Designing a nanobody against a YlxR domain-containing protein

A glutamate at the end of a helix marks this site on the target, a bacterial YlxR domain-containing protein. The starting nanobody hydrogen-bonds to both its side chain and its backbone. All structures and outcomes here are computed, not measured.

Target: MNKQKGKRVRHIPQRTCVGCRQINDKRELVRVVRTPEGVQIDRTGKLAGRGAYLHALRSCWIKGLKGALANALKTQLSSQDQALLESFLAELPEESELEETS

Starting nanobody: DVQLVESGGGLVQAGGSLRLSCAASGFTVSEASIYWGRQAPGKGREWVSFILKPLNFIAYASSVKGRFTISRDNAKNTLYLQMNNLKPEDTALYYCAKGDSTVSSWSASWGQGTQVTVSS

Folding the sequences together gives this model.
Amino acid sequence: MNKQKGKRVRHIPQRTCVGCRQINDKRELVRVVRTPEGVQIDRTGKLAGRGAYLHALRSCWIKGLKGALANALKTQLSSQDQALLESFLAELPEESELEETS
Amino acid sequence: DVQLVESGGGLVQAGGSLRLSCAASGFTVSEASIYWGRQAPGKGREWVSFILKPLNFIAYASSVKGRFTISRDNAKNTLYLQMNNLKPEDTALYYCAKGDSTVSSWSASWGQGTQVTVSS
């Protein structure tokens, strides 16, 4: 069997949401990045640094702010980091308002 | 008095494109979080895409990411949803909503919606 050296035909990177612990395509998640200036929300997916991922949902962000995000980023969240993340949380929809039915 | 009026829906073949508009009055779209949602027959409502006031952060539901693009025209106070590569499962009533008053409620500040029907 011939396999292209160092490459696969297709591989979609997957990430775990640190809030709900479900594994998803990383494009379905919001990336939060540790930088030397603090924690930032990565709007483009292109910021350098250690990243962690959360669904764009309030329940996931509540758990993220209670410790899961700090653990995943291997850092403590400053008061500025907290304020940024909390302002973003305030605008997120609740998953329970969307029904997934057959 | 906040009003949202959706338009641009219609019948389209699978693989086709549509651009939806949400004309807003009673508030400034650039100063609020604005959401697109949809409801297919016999299903609950789901978020499709939104622009959040903090950072003007744009997000998409996984089912539409890469196919749909949300945007605003602040001069016209209008939100848009460009829908490409449409699939039959995209068939739904599409509506927009304003944040802050609708985070926990689907009935406040929603428009009447515009129907999108995708045939195979």

Numbering runs sequentially along each chain, and residues belong to the binder unless marked as the target's. Each candidate edits the working design, the best so far.

If Leu55 to His and Asn56 to Pro go into CDR2, is the complex more or less stable?

Result: Less stable, by prediction. Leu55 lies against target Ile41 and Arg43, while Asn56 only grazes that arginine. The candidate cannot be placed reliably, so its contacts are unknown.

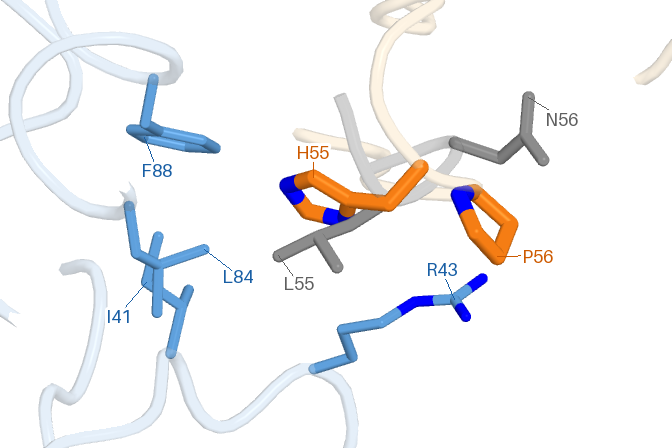
Leu55 to His and Asn56 to Pro overlaid on the earlier pose near target Ile41 and Arg43, with old side chains gray, new ones orange and target residues blue. Here and below, any dashes link polar atoms that lie close in one sampled model; the discussion ignores those that don't recur across predictions.

Do Ser101 to Gly and Ser104 to Met, in CDR3, hurt the binder's grip?

Result: No, predicted binding improves, and both edits carry forward. Neither serine holds the target steadily, nor does Gly101. Met104 meets target Pro93 and makes a backbone hydrogen bond with target Glu94, while Trp47 and Trp106 gain hydrogen bonds to the same loop. Closer pairing with this loop may explain the gain, although Lys65 loses its bond to target Arg27.

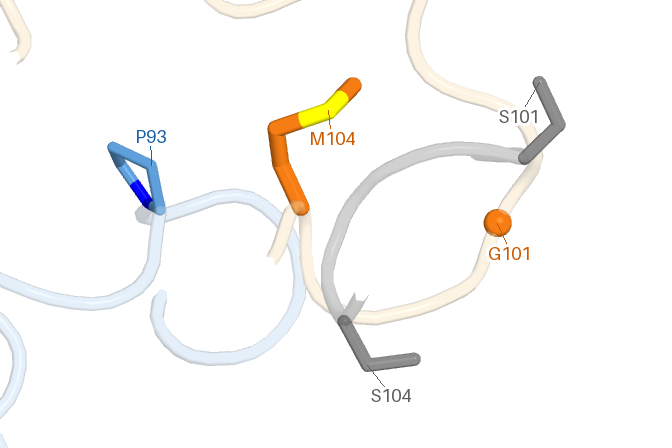
Ser104 to Met and Ser101 to Gly with target Pro93, the old binder overlaid on the new pose.

Suppose the working design acquires Tyr35 to Asn in CDR1 and Ser105 to Thr in CDR3. Which way does binding move?

Result: Sharply downward, the prediction says. Tyr35 hydrogen-bonds to the backbone of target Glu91 and rests on target Pro93, while Ser105 touches target Glu94. Asparagine may be too short to replace tyrosine, but no dependable pose confirms this.

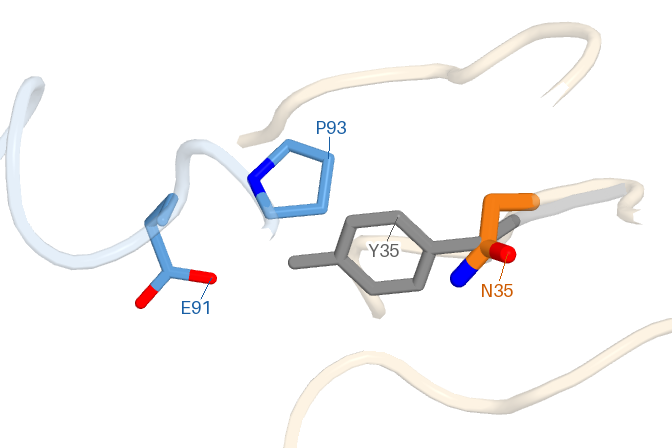
Tyr35 to Asn overlaid on the earlier pose, near target Glu91 and Pro93.

With Phe50 to Leu and Leu55 to Phe in CDR2, is the complex more or less stable?

Result: Much less stable, as modelled. Phe50 covers target Ala56, Leu92 and Pro93. Leucine may underfill that patch, or a ring at 55 may crowd target Ile41, though the new arrangement is uncertain.

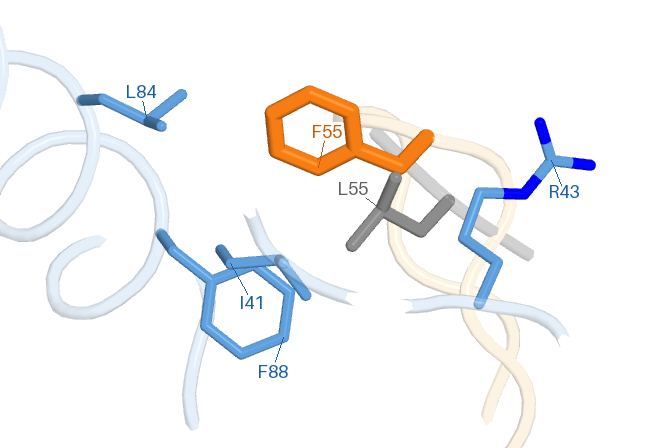
Leu55 to Phe near target Ile41, Arg43 and Phe88.

Do Tyr35 to Leu in CDR1 and Trp106 to Glu in CDR3 hurt the grip?

Result: Yes, predicted binding weakens greatly. Leucine cannot make tyrosine's hydrogen bond. Trp106 lies along the target's acidic stretch from Glu94 to Glu97, which could repel a glutamate. Without a trustworthy pose, both explanations remain inferences.

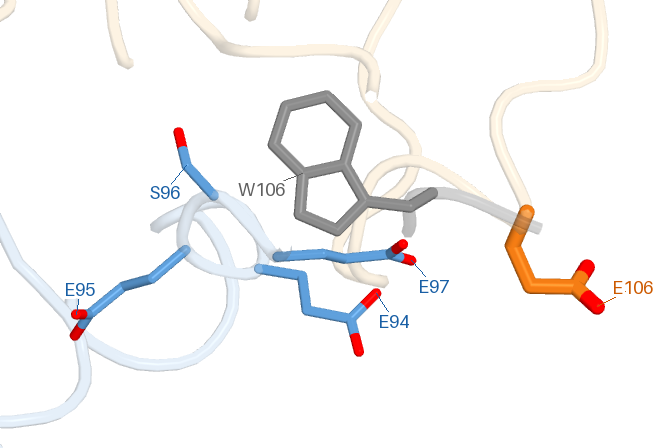
Trp106 to Glu overlaid on the earlier pose, beside target Glu94 through Glu97.

Given Phe57 to Tyr in CDR2 and Ser107 to Thr in CDR3, where does binding go?

Result: Upward in the prediction, and both edits stay. Tyr57 keeps the ring's contacts with target Val30 and Phe88 and adds target Ile41 and Arg43. Lys65 also regains its bond. Position 107 makes no lasting contact either way, so tyrosine's longer reach is the likelier cause.

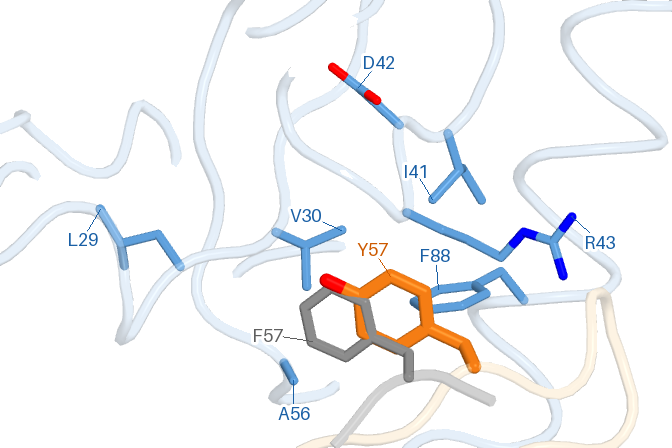
Phe57 to Tyr among target Val30, Ile41, Arg43 and Phe88.

If Pro54 to Val enters CDR2 and Met104 to Ser enters CDR3, is the complex more or less stable?

Result: Far more stable, by computation, and this becomes the working design. Val54 keeps proline's contacts with target Phe88 and Glu91 and adds target Ser87. The backbones of Val54 and Lys53 now both hydrogen-bond to target Glu91, plausibly helped by the backbone NH that proline lacks. Met104 by now only brushes target Arg58, as does serine.

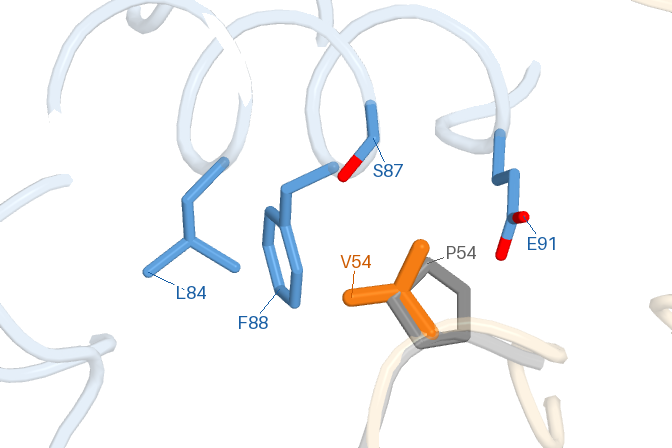
Pro54 to Val against target Ser87, Phe88 and Glu91.

Do Phe50 to Tyr and Lys53 to Glu, in CDR2, hurt the grip?

Result: Yes, modelled binding is much weaker. Tyr50 gains a hydrogen bond to the backbone of target Ala56 but loses target Leu92. Glu53 keeps the backbone bond to target Glu91 yet puts a like charge beside it. Either change could be costly.

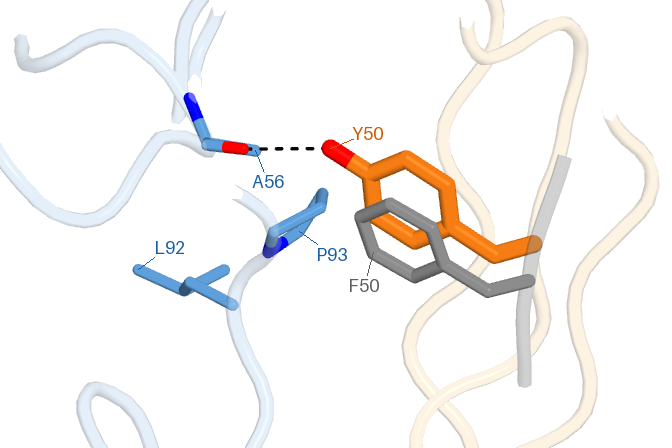
Phe50 to Tyr beside target Ala56, Leu92 and Pro93.

Suppose CDR2 acquires Val54 to Ile and Leu55 to His. Which way does binding move?

Result: Steeply downward, by prediction. Both positions keep their partners, and His55 adds packing against target Arg43, so local contacts do not explain the drop. In the framework, Arg45 loses its packing against target Glu97, and Trp47 its bond to target Glu94.

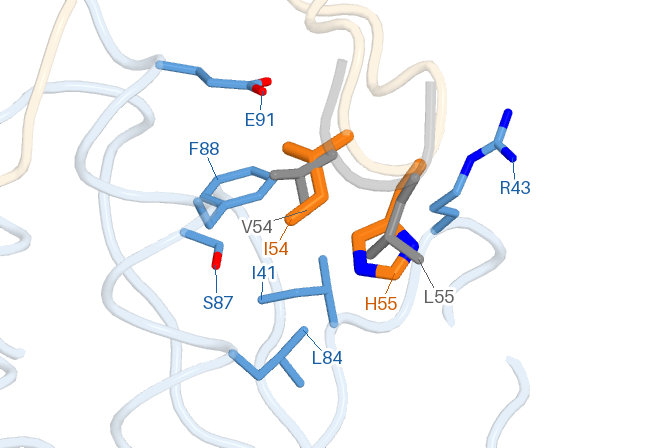
Val54 to Ile and Leu55 to His near target Ile41, Arg43, Phe88 and Glu91.

With Ser33 to Tyr in CDR1 and Gly101 to Asp in CDR3, is the complex more or less stable?

Result: Much less stable, as computed. Ser33 hydrogen-bonds to target Glu91, and Gly101 skims target Ala90. No clear pose emerges, but a bulky ring or another negative charge may sit poorly near that glutamate.

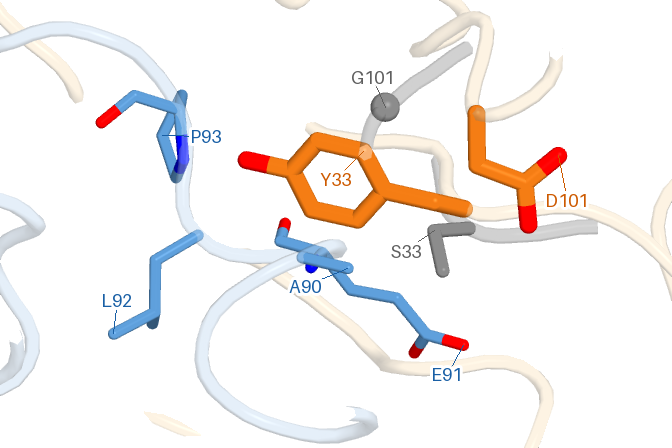
Ser33 to Tyr and Gly101 to Asp overlaid on the earlier pose, near target Ala90 and Glu91.

Do Ser33 to Thr and Trp106 to Tyr hurt the grip?

Result: Yes, predicted binding weakens. Thr33 preserves the bond to target Glu91. Trp106 now spans target Arg58, Leu92, Pro93 and Glu94, and the smaller tyrosine misses the leucine, which may contribute.

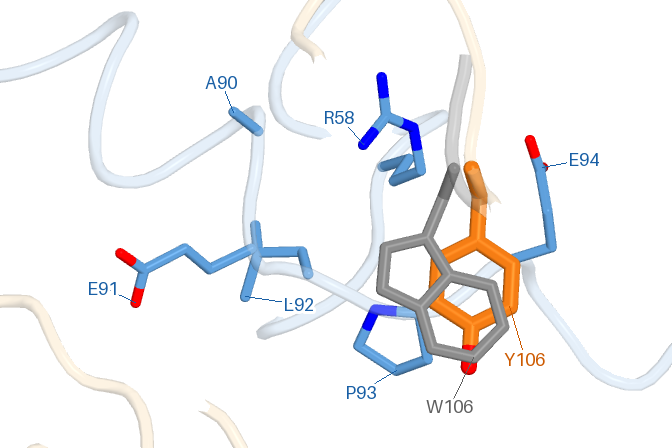
Trp106 to Tyr among target Arg58, Leu92, Pro93 and Glu94.

Given Tyr35 to Asn in CDR1 and Leu52 to Gly in CDR2, where does binding go?

Result: Far downward, as modelled. Asn35 loses the bond to target Glu91, and Gly52 gives up leucine's packing against target Phe88 and Glu91. The binder shifts, and Ser33 and Trp47 lose contacts too, suggesting that the larger side chains brace their neighbours.

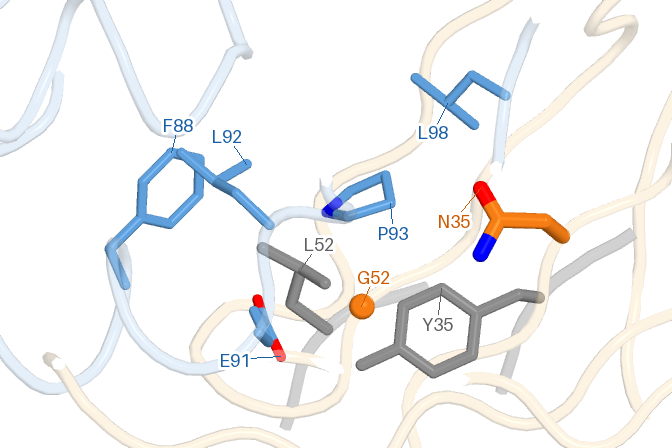
Leu52 to Gly and Tyr35 to Asn near target Phe88, Glu91 and Pro93.

If Leu55 to Glu enters CDR2 and Thr102 to His enters CDR3, is the complex more or less stable?

Result: Less stable, by prediction. Their respective backbone bonds to target Arg43 and Arg58 survive, but Glu55 forms no salt bridge. An unpaired charge against target Ile41 may be unfavourable, and Arg45 and Ser62 also lose packing.

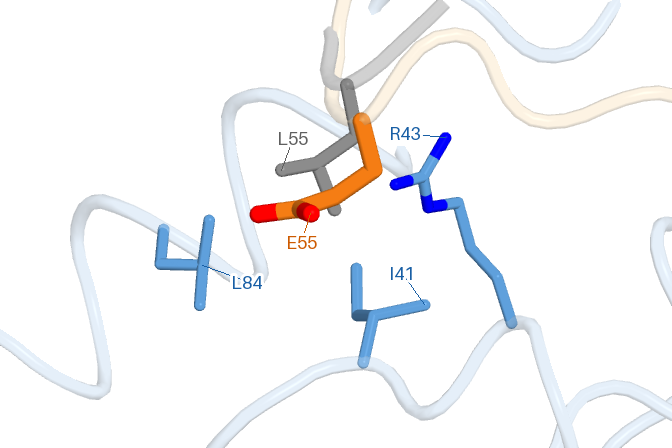
Leu55 to Glu beside target Ile41 and Arg43.

Do Tyr57 to Glu and Gly101 to Gln hurt the grip?

Result: Yes, computed binding falls greatly. Glu57 forms a salt bridge with target Arg43 but loses target Ile41, while Gln101 reaches target Ala90 and Glu91. These gains apparently cannot replace a ring on a largely hydrophobic patch.

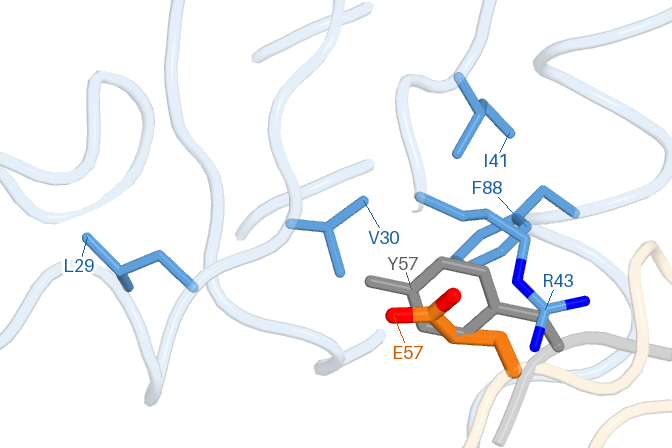
Tyr57 to Glu among target Val30, Ile41, Arg43 and Phe88.

Suppose the working design acquires Leu55 to Asn and Thr102 to Ile. Which way does binding move?

Result: Sharply downward, in the prediction. Asn55 trades packing against target Ile41 for a hydrogen bond to its backbone, and Ile102 loses the backbone bond to target Arg58. Either loss may matter, and Tyr35, Arg45 and Trp47 shed contacts as well.

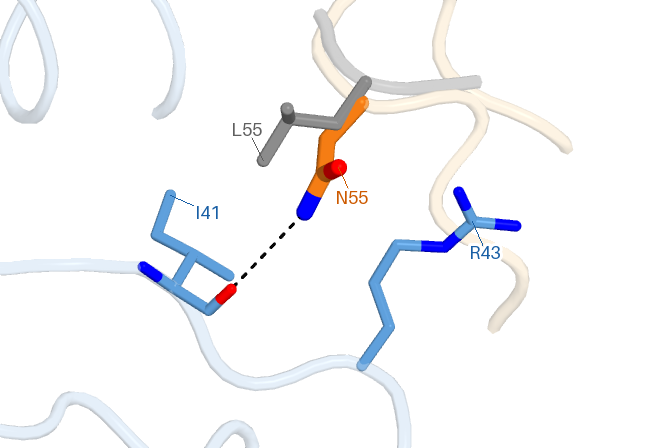
Leu55 to Asn beside target Ile41 and Arg43.

With Phe50 to Tyr and Leu55 to Met, is the complex more or less stable?

Result: Far less stable, as modelled. Met55 retains leucine's contacts, while Tyr50 again bonds to target Ala56 and loses target Leu92. The repeat suggests that a hydroxyl suits this nonpolar spot poorly, though neither candidate isolates it.

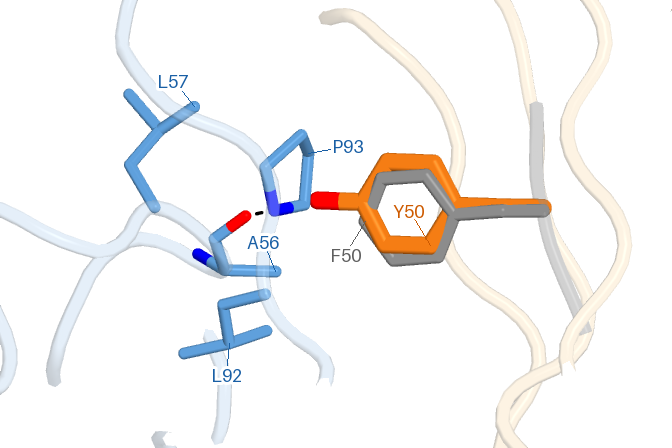
Phe50 to Tyr near target Ala56, Leu92 and Pro93.

Do Thr102 to Val and Trp106 to Tyr hurt the grip?

Result: Yes, predicted binding is much weaker. Val102 keeps the backbone bond to target Arg58. Tyr106 touches target Pro93 and Glu97 but releases target Arg58, Leu92 and Glu94, again hinting that tryptophan's breadth matters.

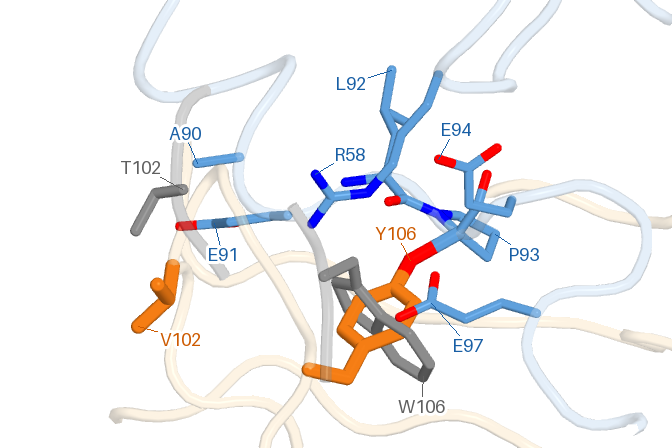
Trp106 to Tyr and Thr102 to Val near target Arg58, Leu92, Pro93 and Glu97.

The best design overall carries Pro54 to Val, Phe57 to Tyr, Ser101 to Gly and Ser107 to Thr, with position 104 back to serine. It is predicted to bind far better than the start, through a confidently modelled interface.

Final nanobody: DVQLVESGGGLVQAGGSLRLSCAASGFTVSEASIYWGRQAPGKGREWVSFILKVLNYIAYASSVKGRFTISRDNAKNTLYLQMNNLKPEDTALYYCAKGDGTVSSWTASWGQGTQVTVSS

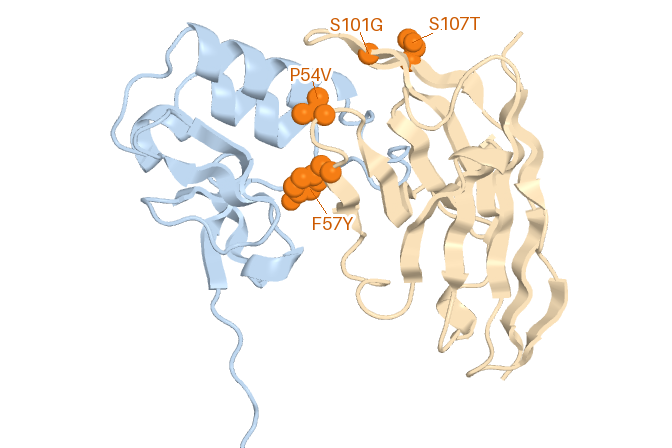
The final complex, with the target pale blue, the binder pale orange and side chains that differ from the start as orange spheres.

Because edits come in pairs, preferences at single positions are inferred. The predictions favor surrounding target Glu91 with hydrogen bonds from a small Ser33, a long Tyr35 and the backbone at 53 and 54, with valine at 54. They favor nonpolar packing around those bonds: Phe50 against target Leu92 and Pro93, Leu52 and Tyr57 against target Phe88, and Leu55 against target Ile41. The broad rings of Trp47 and Trp106 cover the loop around target Pro93, while the backbone of Thr102 holds target Arg58.

The predictions disfavor shrinking the side chains at 35, 50, 52 or 106, adding negative charge near the target's glutamates, and trading hydrophobic contact for a new hydrogen bond or salt bridge.